Mutating a minibinder against a DUF305 domain-containing protein

The target, a DUF305 domain-containing protein from Pseudomonadota (possibly a single domain of it): MSDVNYMRAMIPHHSIAVLTSIQAHIRDPRVRELADDSIEAQVREIAQMKRLIAELEQNPPPQLHPTCLHGCALNQLNGLRSGT

The starting binder, 87 residues long: PMTRLEKMAKIAFDAMEDALKGPPGEEIAEVIKQLKEILKGFEDQVKADEDDEDEEDDEATKARTAILKSFAKKLTYIIKQLEAQLN

Here is the predicted structure of the unmutated complex.
């Protein structure tokens, strides 16, 4: 599933960004607060992506991907989907 | 504040470990490089805190240092796991 593959690729990048922001040597409490708020937003995105991956793996969508329809031999006349 | 930071770091570490259990879909060498830079930052911050003995000795600052040490240990473990996959 490309949706799952996208999220699985995005999660490590979010995790790296969170850890980078945590290890940043920030002394100004105003800047520290901005960094913490950014970290929280990314942590929420990680949680959302993990939840969506679990849901999609439990309830995979039907195989009605446009690529499959384009790749199937019956699409050769190209009139199949152009009218809808 | 340290509990908040610890929770956020745990989520990031857990997500990284989960992502690394799947098939290789990332550039592992680049991820290792970035993680090593983060680890050095944690270690430098811990060393600076320990070397600066004339700083404010409040309990929150000392607790932060101990948590940063814990993060460095976990990150070292993750880096070793990634390096094993690279080979």
């Amino acid at each position: 599933m490309s949706d799952v593959n996208y999220m699985r690729a995005m999660i490590p990048h979010h995790s790296i960004a969170v850890l980078t922001s945590i290890q940043a040597h920030i002394r100004d409490p105003r800047v520290r607060e901005l960094a913490d708020d950014s970290i929280e937003a990314q942590v929420r995105e990680i949680a959302q992506m993990k939840r969506l991956i679990a849901e999609l793996e439990q309830n995979p969508p039907p195989q009605l991907h446009p690529t499959c329809l384009h790749g199937c031999a019956l699409n050769q006349l190209n009139g199949l989907r152009s009218g809808t | 504040p340290m509990t908040r930071l610890e929770k956020m770091a745990k989520i990031a570490f857990d997500a990284m470990e989960d992502a690394l259990k799947g098939p290789p879909g990332e550039e592992i060498a680049e991820v290792i490089k970035q993680l090593k830079e983060i680890l050095k930052g944690f270690e430098d911050q811990v060393k600076a805190d320990e070397d600066d003995e004339d700083e404010e000795d409040d309990e929150a600052t000392k607790a932060r240092t101990a948590i940063l040490k814990s993060f460095a240990k976990k990150l070292t473990y993750i880096i070793k796991q990634l390096e094993a996959q690279l080979n």

The site was a largely helical surface. Binder helix 1 lay across target P12, S15, V18, L19, I22, I39 and V43, with salt bridges from binder R4 to target E40 and from binder D18 to target K50. Helix 2 covered target I16, L19, Q23 and H25.

All structures and binding effects here were computed, not measured, and may be mistaken. Each mutant was made from the best binder so far, the parent, and compared with it.

1. L5R left predicted binding about the same. The helix 1 leucine had packed against target I22. Arginine kept that contact and formed a salt bridge with target D36, but also approached target R32, whose like charge may have offset the benefit.

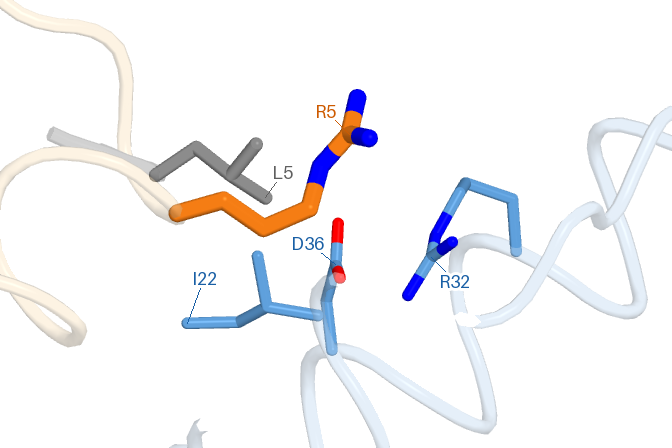
L5R beside target I22, R32 and D36, with the old side chain gray, the new one orange and target residues blue. Only one of the repeated predictions is pictured each time, with dashes for its possible hydrogen bonds; the text follows the consensus of the predictions, so the two can differ.

2. A9I brought no predicted gain or loss. The helix 1 alanine had only grazed target L19 and I22. The mutant could not be placed reliably, so whether the larger side chain reached them was unknown.

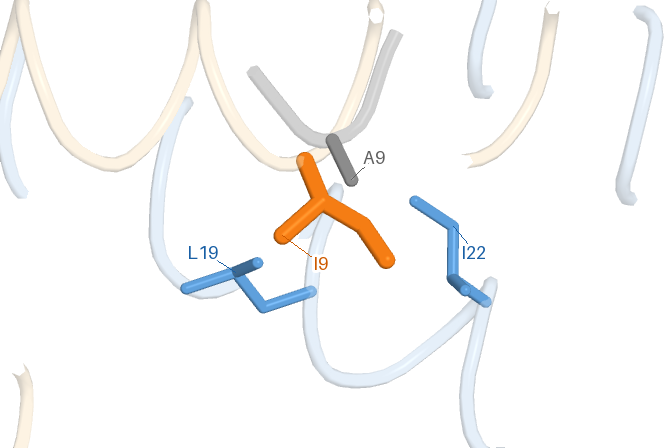
A9I with target L19 and I22.

3. E26M was expected to bind much like the parent. The helix 2 glutamate had lain at the fringe of target R8, A9 and P12, and the position of its uncharged replacement was uncertain.

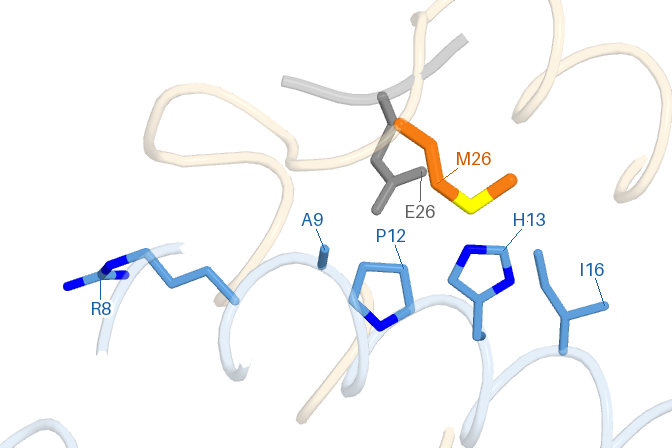
E26M with target R8, A9, P12, H13 and I16.

4. L5F/Q45R made little predicted difference. Binder L5 had touched target I22, and Q45, on helix 2, target H25. Neither the aromatic ring nor the new charge could be located with confidence.

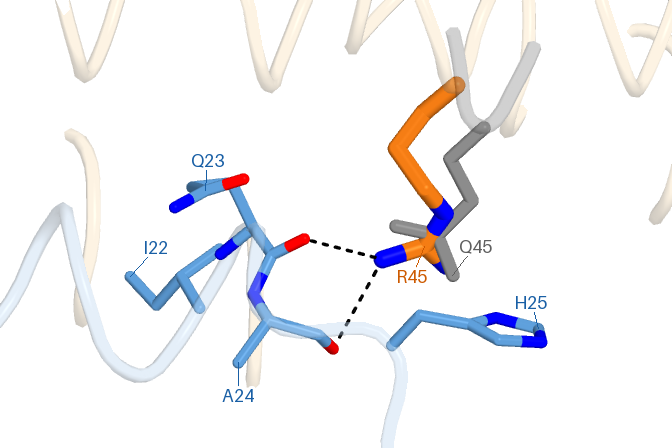
Q45R with target I22, Q23, A24 and H25.

5. M8K was predicted to be neutral. On helix 1, methionine had rested against target I39, E40 and V43. Lysine kept the first two and paired its charge with E40 but lost V43, apparently an even trade of hydrophobic contact for a salt bridge.

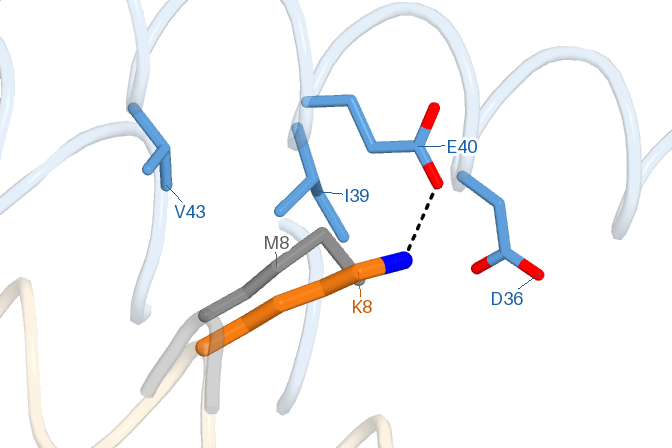
M8K with target D36, I39, E40 and V43.

6. With R64Q, predicted binding held level. Neither side chain at this helix 3 position made a lasting contact with the target, which probably explained why removing the charge mattered little.

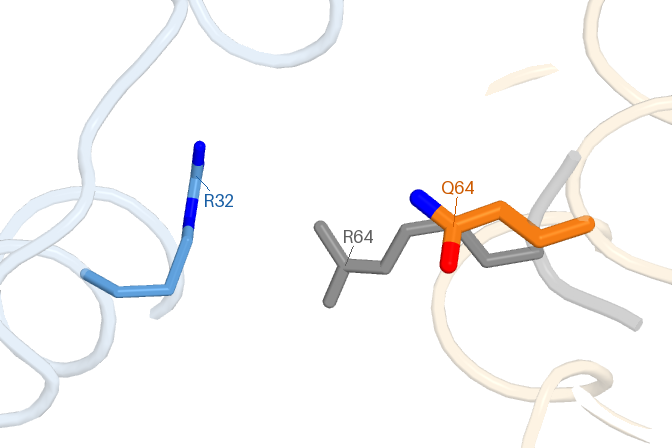
R64Q with target R32.

7. M16F/E26D was expected to be neither a stronger nor a weaker binder. M16, on helix 1, had lain against target P12 and S15, while binder E26 was peripheral. No dependable model showed where the ring or the shorter acid went.

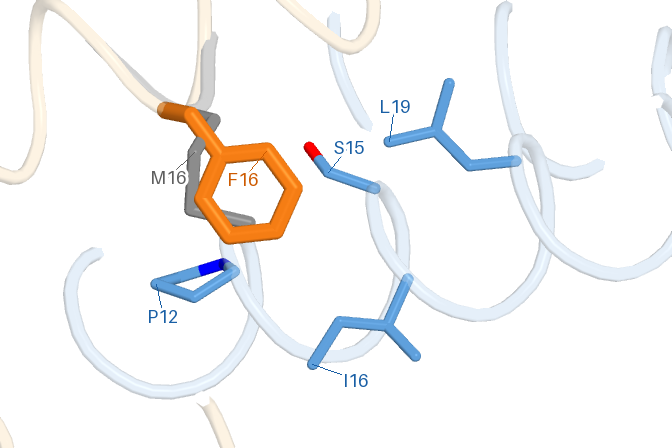
M16F with target P12, S15, I16 and L19.

8. Q34W produced no clear predicted change. The helix 2 glutamine had leaned on target I16. Tryptophan offered more nonpolar surface, but the complex was too uncertain to show whether it was used.

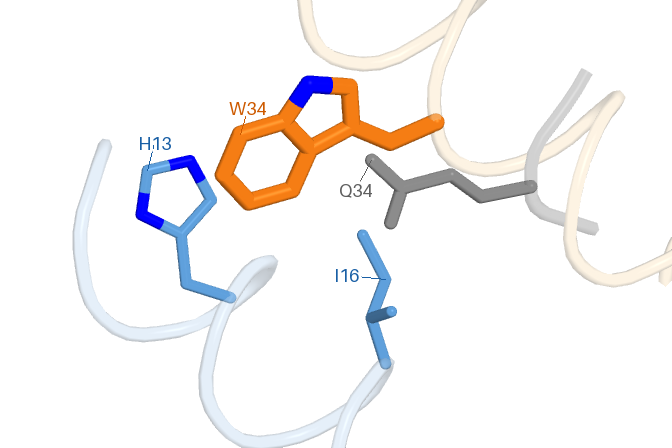
Q34W with target H13 and I16.

9. M16Q left expected binding roughly unchanged. A polar amide replaced the methionine over target P12 and S15, and its contacts remained unresolved.

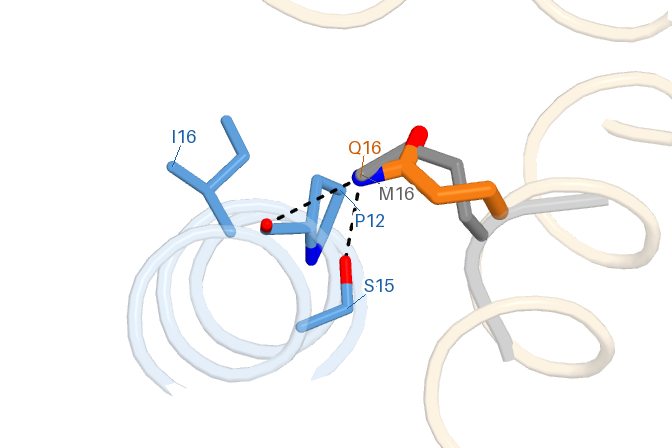
M16Q with target P12, S15 and I16.

10. I38Q was predicted neither to strengthen nor to weaken binding. The helix 2 isoleucine had spanned target I16 and L19; glutamine kept I16 and hydrogen-bonded to target T20. Binder A12 also lost target L19, while binder L35, F42 and R64 picked up target I16, L19 and the A24 backbone, respectively. These exchanges seemed to cancel.

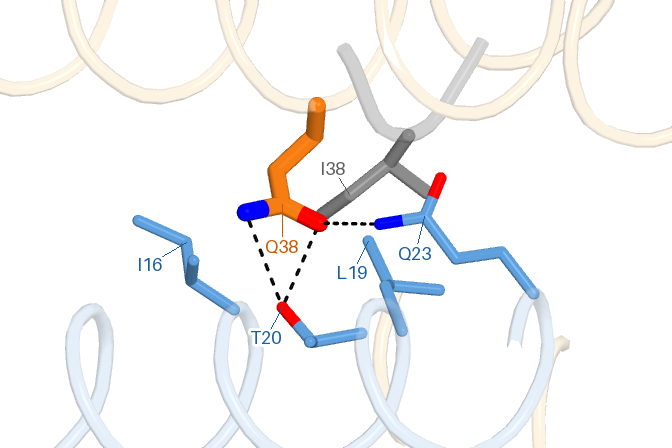
I38Q with target I16, L19, T20 and Q23.

11. A12F/Q34W gave a predicted loss. A12, on helix 1, had nestled among target S15, V18 and L19, its backbone hydrogen-bonded to S15, and binder Q34 had touched target I16. Since Q34W alone was neutral, A12F was implicated. A ring may not have fitted so close a space, although no reliable structure confirmed this.

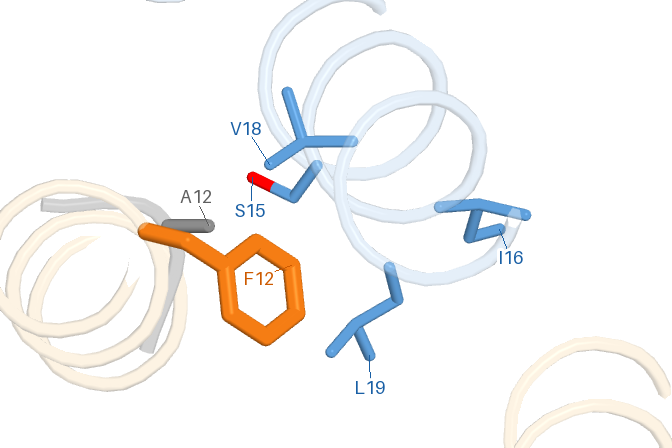
A12F with target S15, I16, V18 and L19.

12. For F13Y, the prediction was essentially no change. The helix 1 phenylalanine had contacted target L19, and the placement of the added hydroxyl was unclear. The starting design remained the parent.

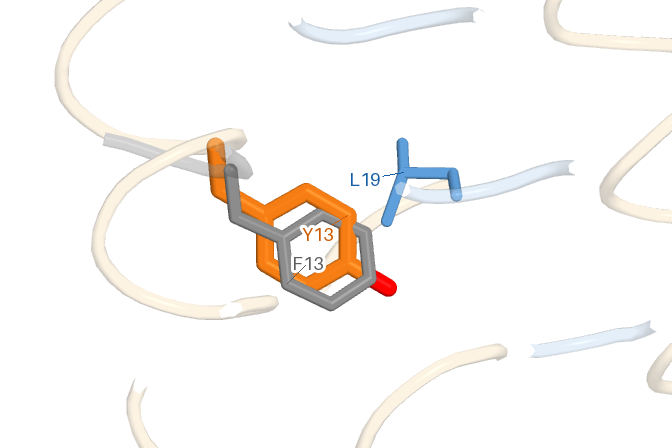
F13Y with target L19.

13. P23S gave a large predicted gain and became the parent. The proline, in the loop after helix 1, had only brushed target R8, and serine made no persistent contact. Elsewhere, binder L20 settled onto target P12, and the salt bridge from binder D18 to target K50 disappeared. Releasing proline's backbone constraint may have let the helix seat better, but direct contacts did not explain so large an effect.

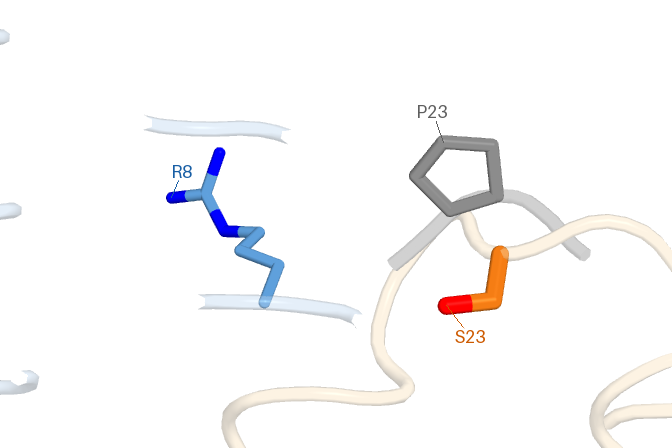
P23S with target R8.

14. F13I/L20K was expected to bind about as well as the parent and was not kept. On helix 1, isoleucine preserved the contact with target L19, whereas lysine gave up target P12. Binder D18 regained target K50, and binder E27 and the I38 backbone hydrogen-bonded to target H13 and Q23, respectively, but binder F42 and F71 left target I22. New polar contacts may have balanced the lost packing.

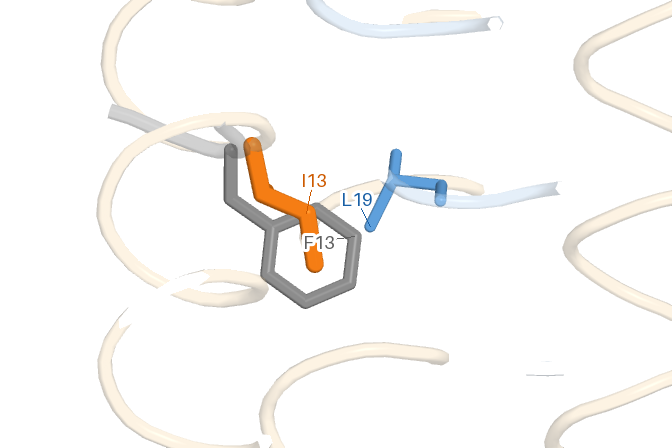
F13I with target L19.

15. L5D was predicted to strengthen binding and was carried forward. Aspartate still touched target I22 but lay near the like charge of target D36, and binder M8 lost its contact with target E40. These changes did not account for the gain, particularly as arginine here had formed a salt bridge without benefit.

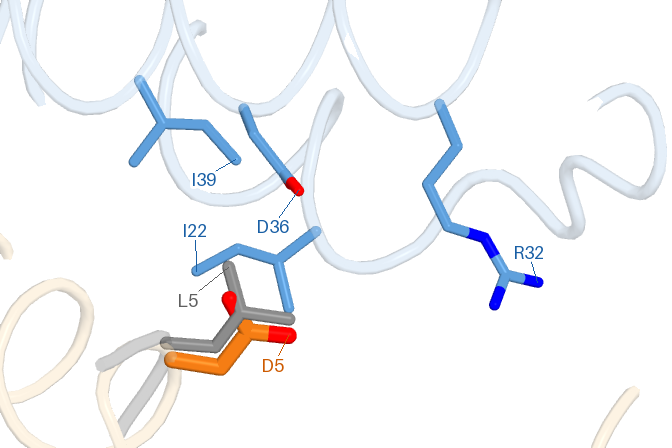
L5D with target I22, R32, D36 and I39.

16. G22K/L35I was expected to be a stronger binder and became the parent. At the end of helix 1, where glycine had made no steady contact, lysine lay against target R8 despite their like charges. On helix 2, leucine had skimmed target I16 and L19, whereas isoleucine packed against I16. Added packing at either position could have helped, as could lysine's greater helix propensity; the two mutations were not tested separately.

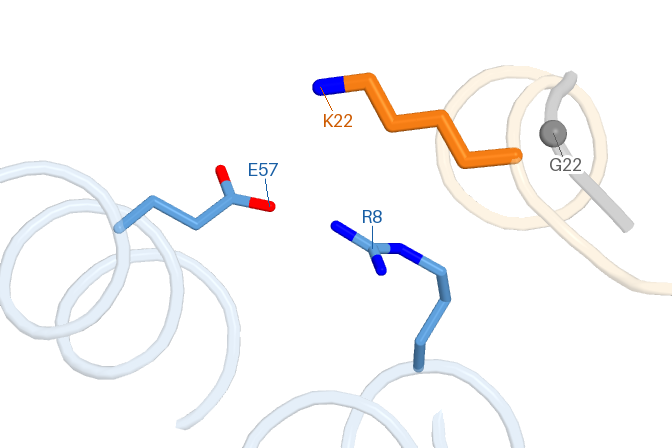
G22K with target R8 and E57.

17. A9V was predicted to weaken binding and was dropped. Valine pressed on target L19 and I22, which alanine had scarcely reached, but binder A12 lost its contact with L19. The added bulk may have held helix 1 away from the surface. Isoleucine had been neutral here in the starting design, however, so size alone was an incomplete explanation.

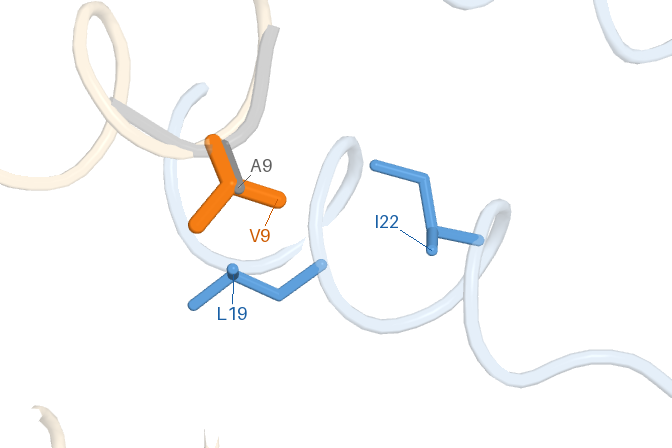
A9V with target L19 and I22.

18. I35L/I38N led to a predicted loss, and the parent stood. The restored leucine still touched target I16. Asparagine hydrogen-bonded to target T20 but gave up packing on target I16 and L19 and a backbone hydrogen bond to target Q23, while binder F42 gained contact with L19. Losing I16, which the neutral I38Q had retained, may have mattered, but so may the reversal at position 35.

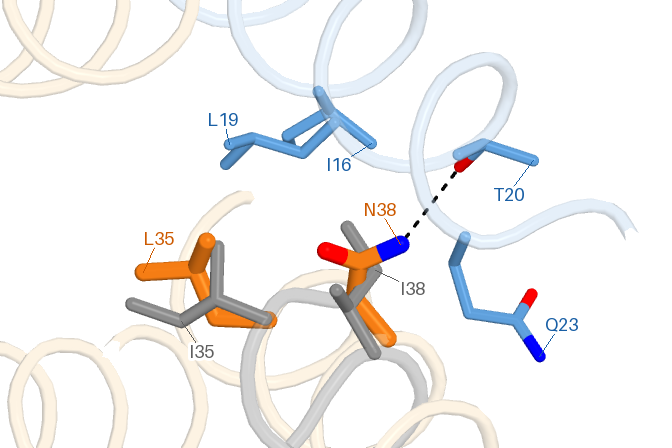
I35L/I38N with target I16, L19, T20 and Q23.

The best design was mutant 16, which carried L5D/G22K/P23S/L35I and showed a large predicted gain over the start, with a confidently modelled interface: PMTRDEKMAKIAFDAMEDALKKSPGEEIAEVIKQIKEILKGFEDQVKADEDDEDEEDDEATKARTAILKSFAKKLTYIIKQLEAQLN

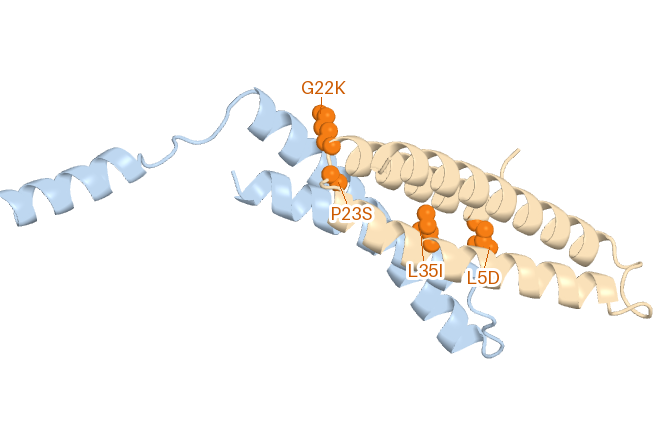
The final complex, with the target pale blue, the binder pale orange and side chains that differ from the start as orange spheres.

Overall, the predictions favored a mostly nonpolar face over the target's helices. On binder helix 1, M8 and I11 covered target V43, A12 and F13 met target L19, and M16, A19 and L20 gathered around target P12. On helix 2, Q34, I35 and I38 covered target I16. Polar contacts lined the edge, where binder R4 paired with target D36, and binder Q45 and R64 hydrogen-bonded to the target backbone at Q23 and I22.

The favored binder kept small side chains at positions 9 and 12 and branched hydrophobic ones at 35 and 38. It had aspartate at 5, lysine at 22 (tested only alongside I35) and, above all, serine in place of proline at 23. The predictions argued against adding bulk beside target L19, and gave no reward for trading hydrophobic packing for a salt bridge or hydrogen bond.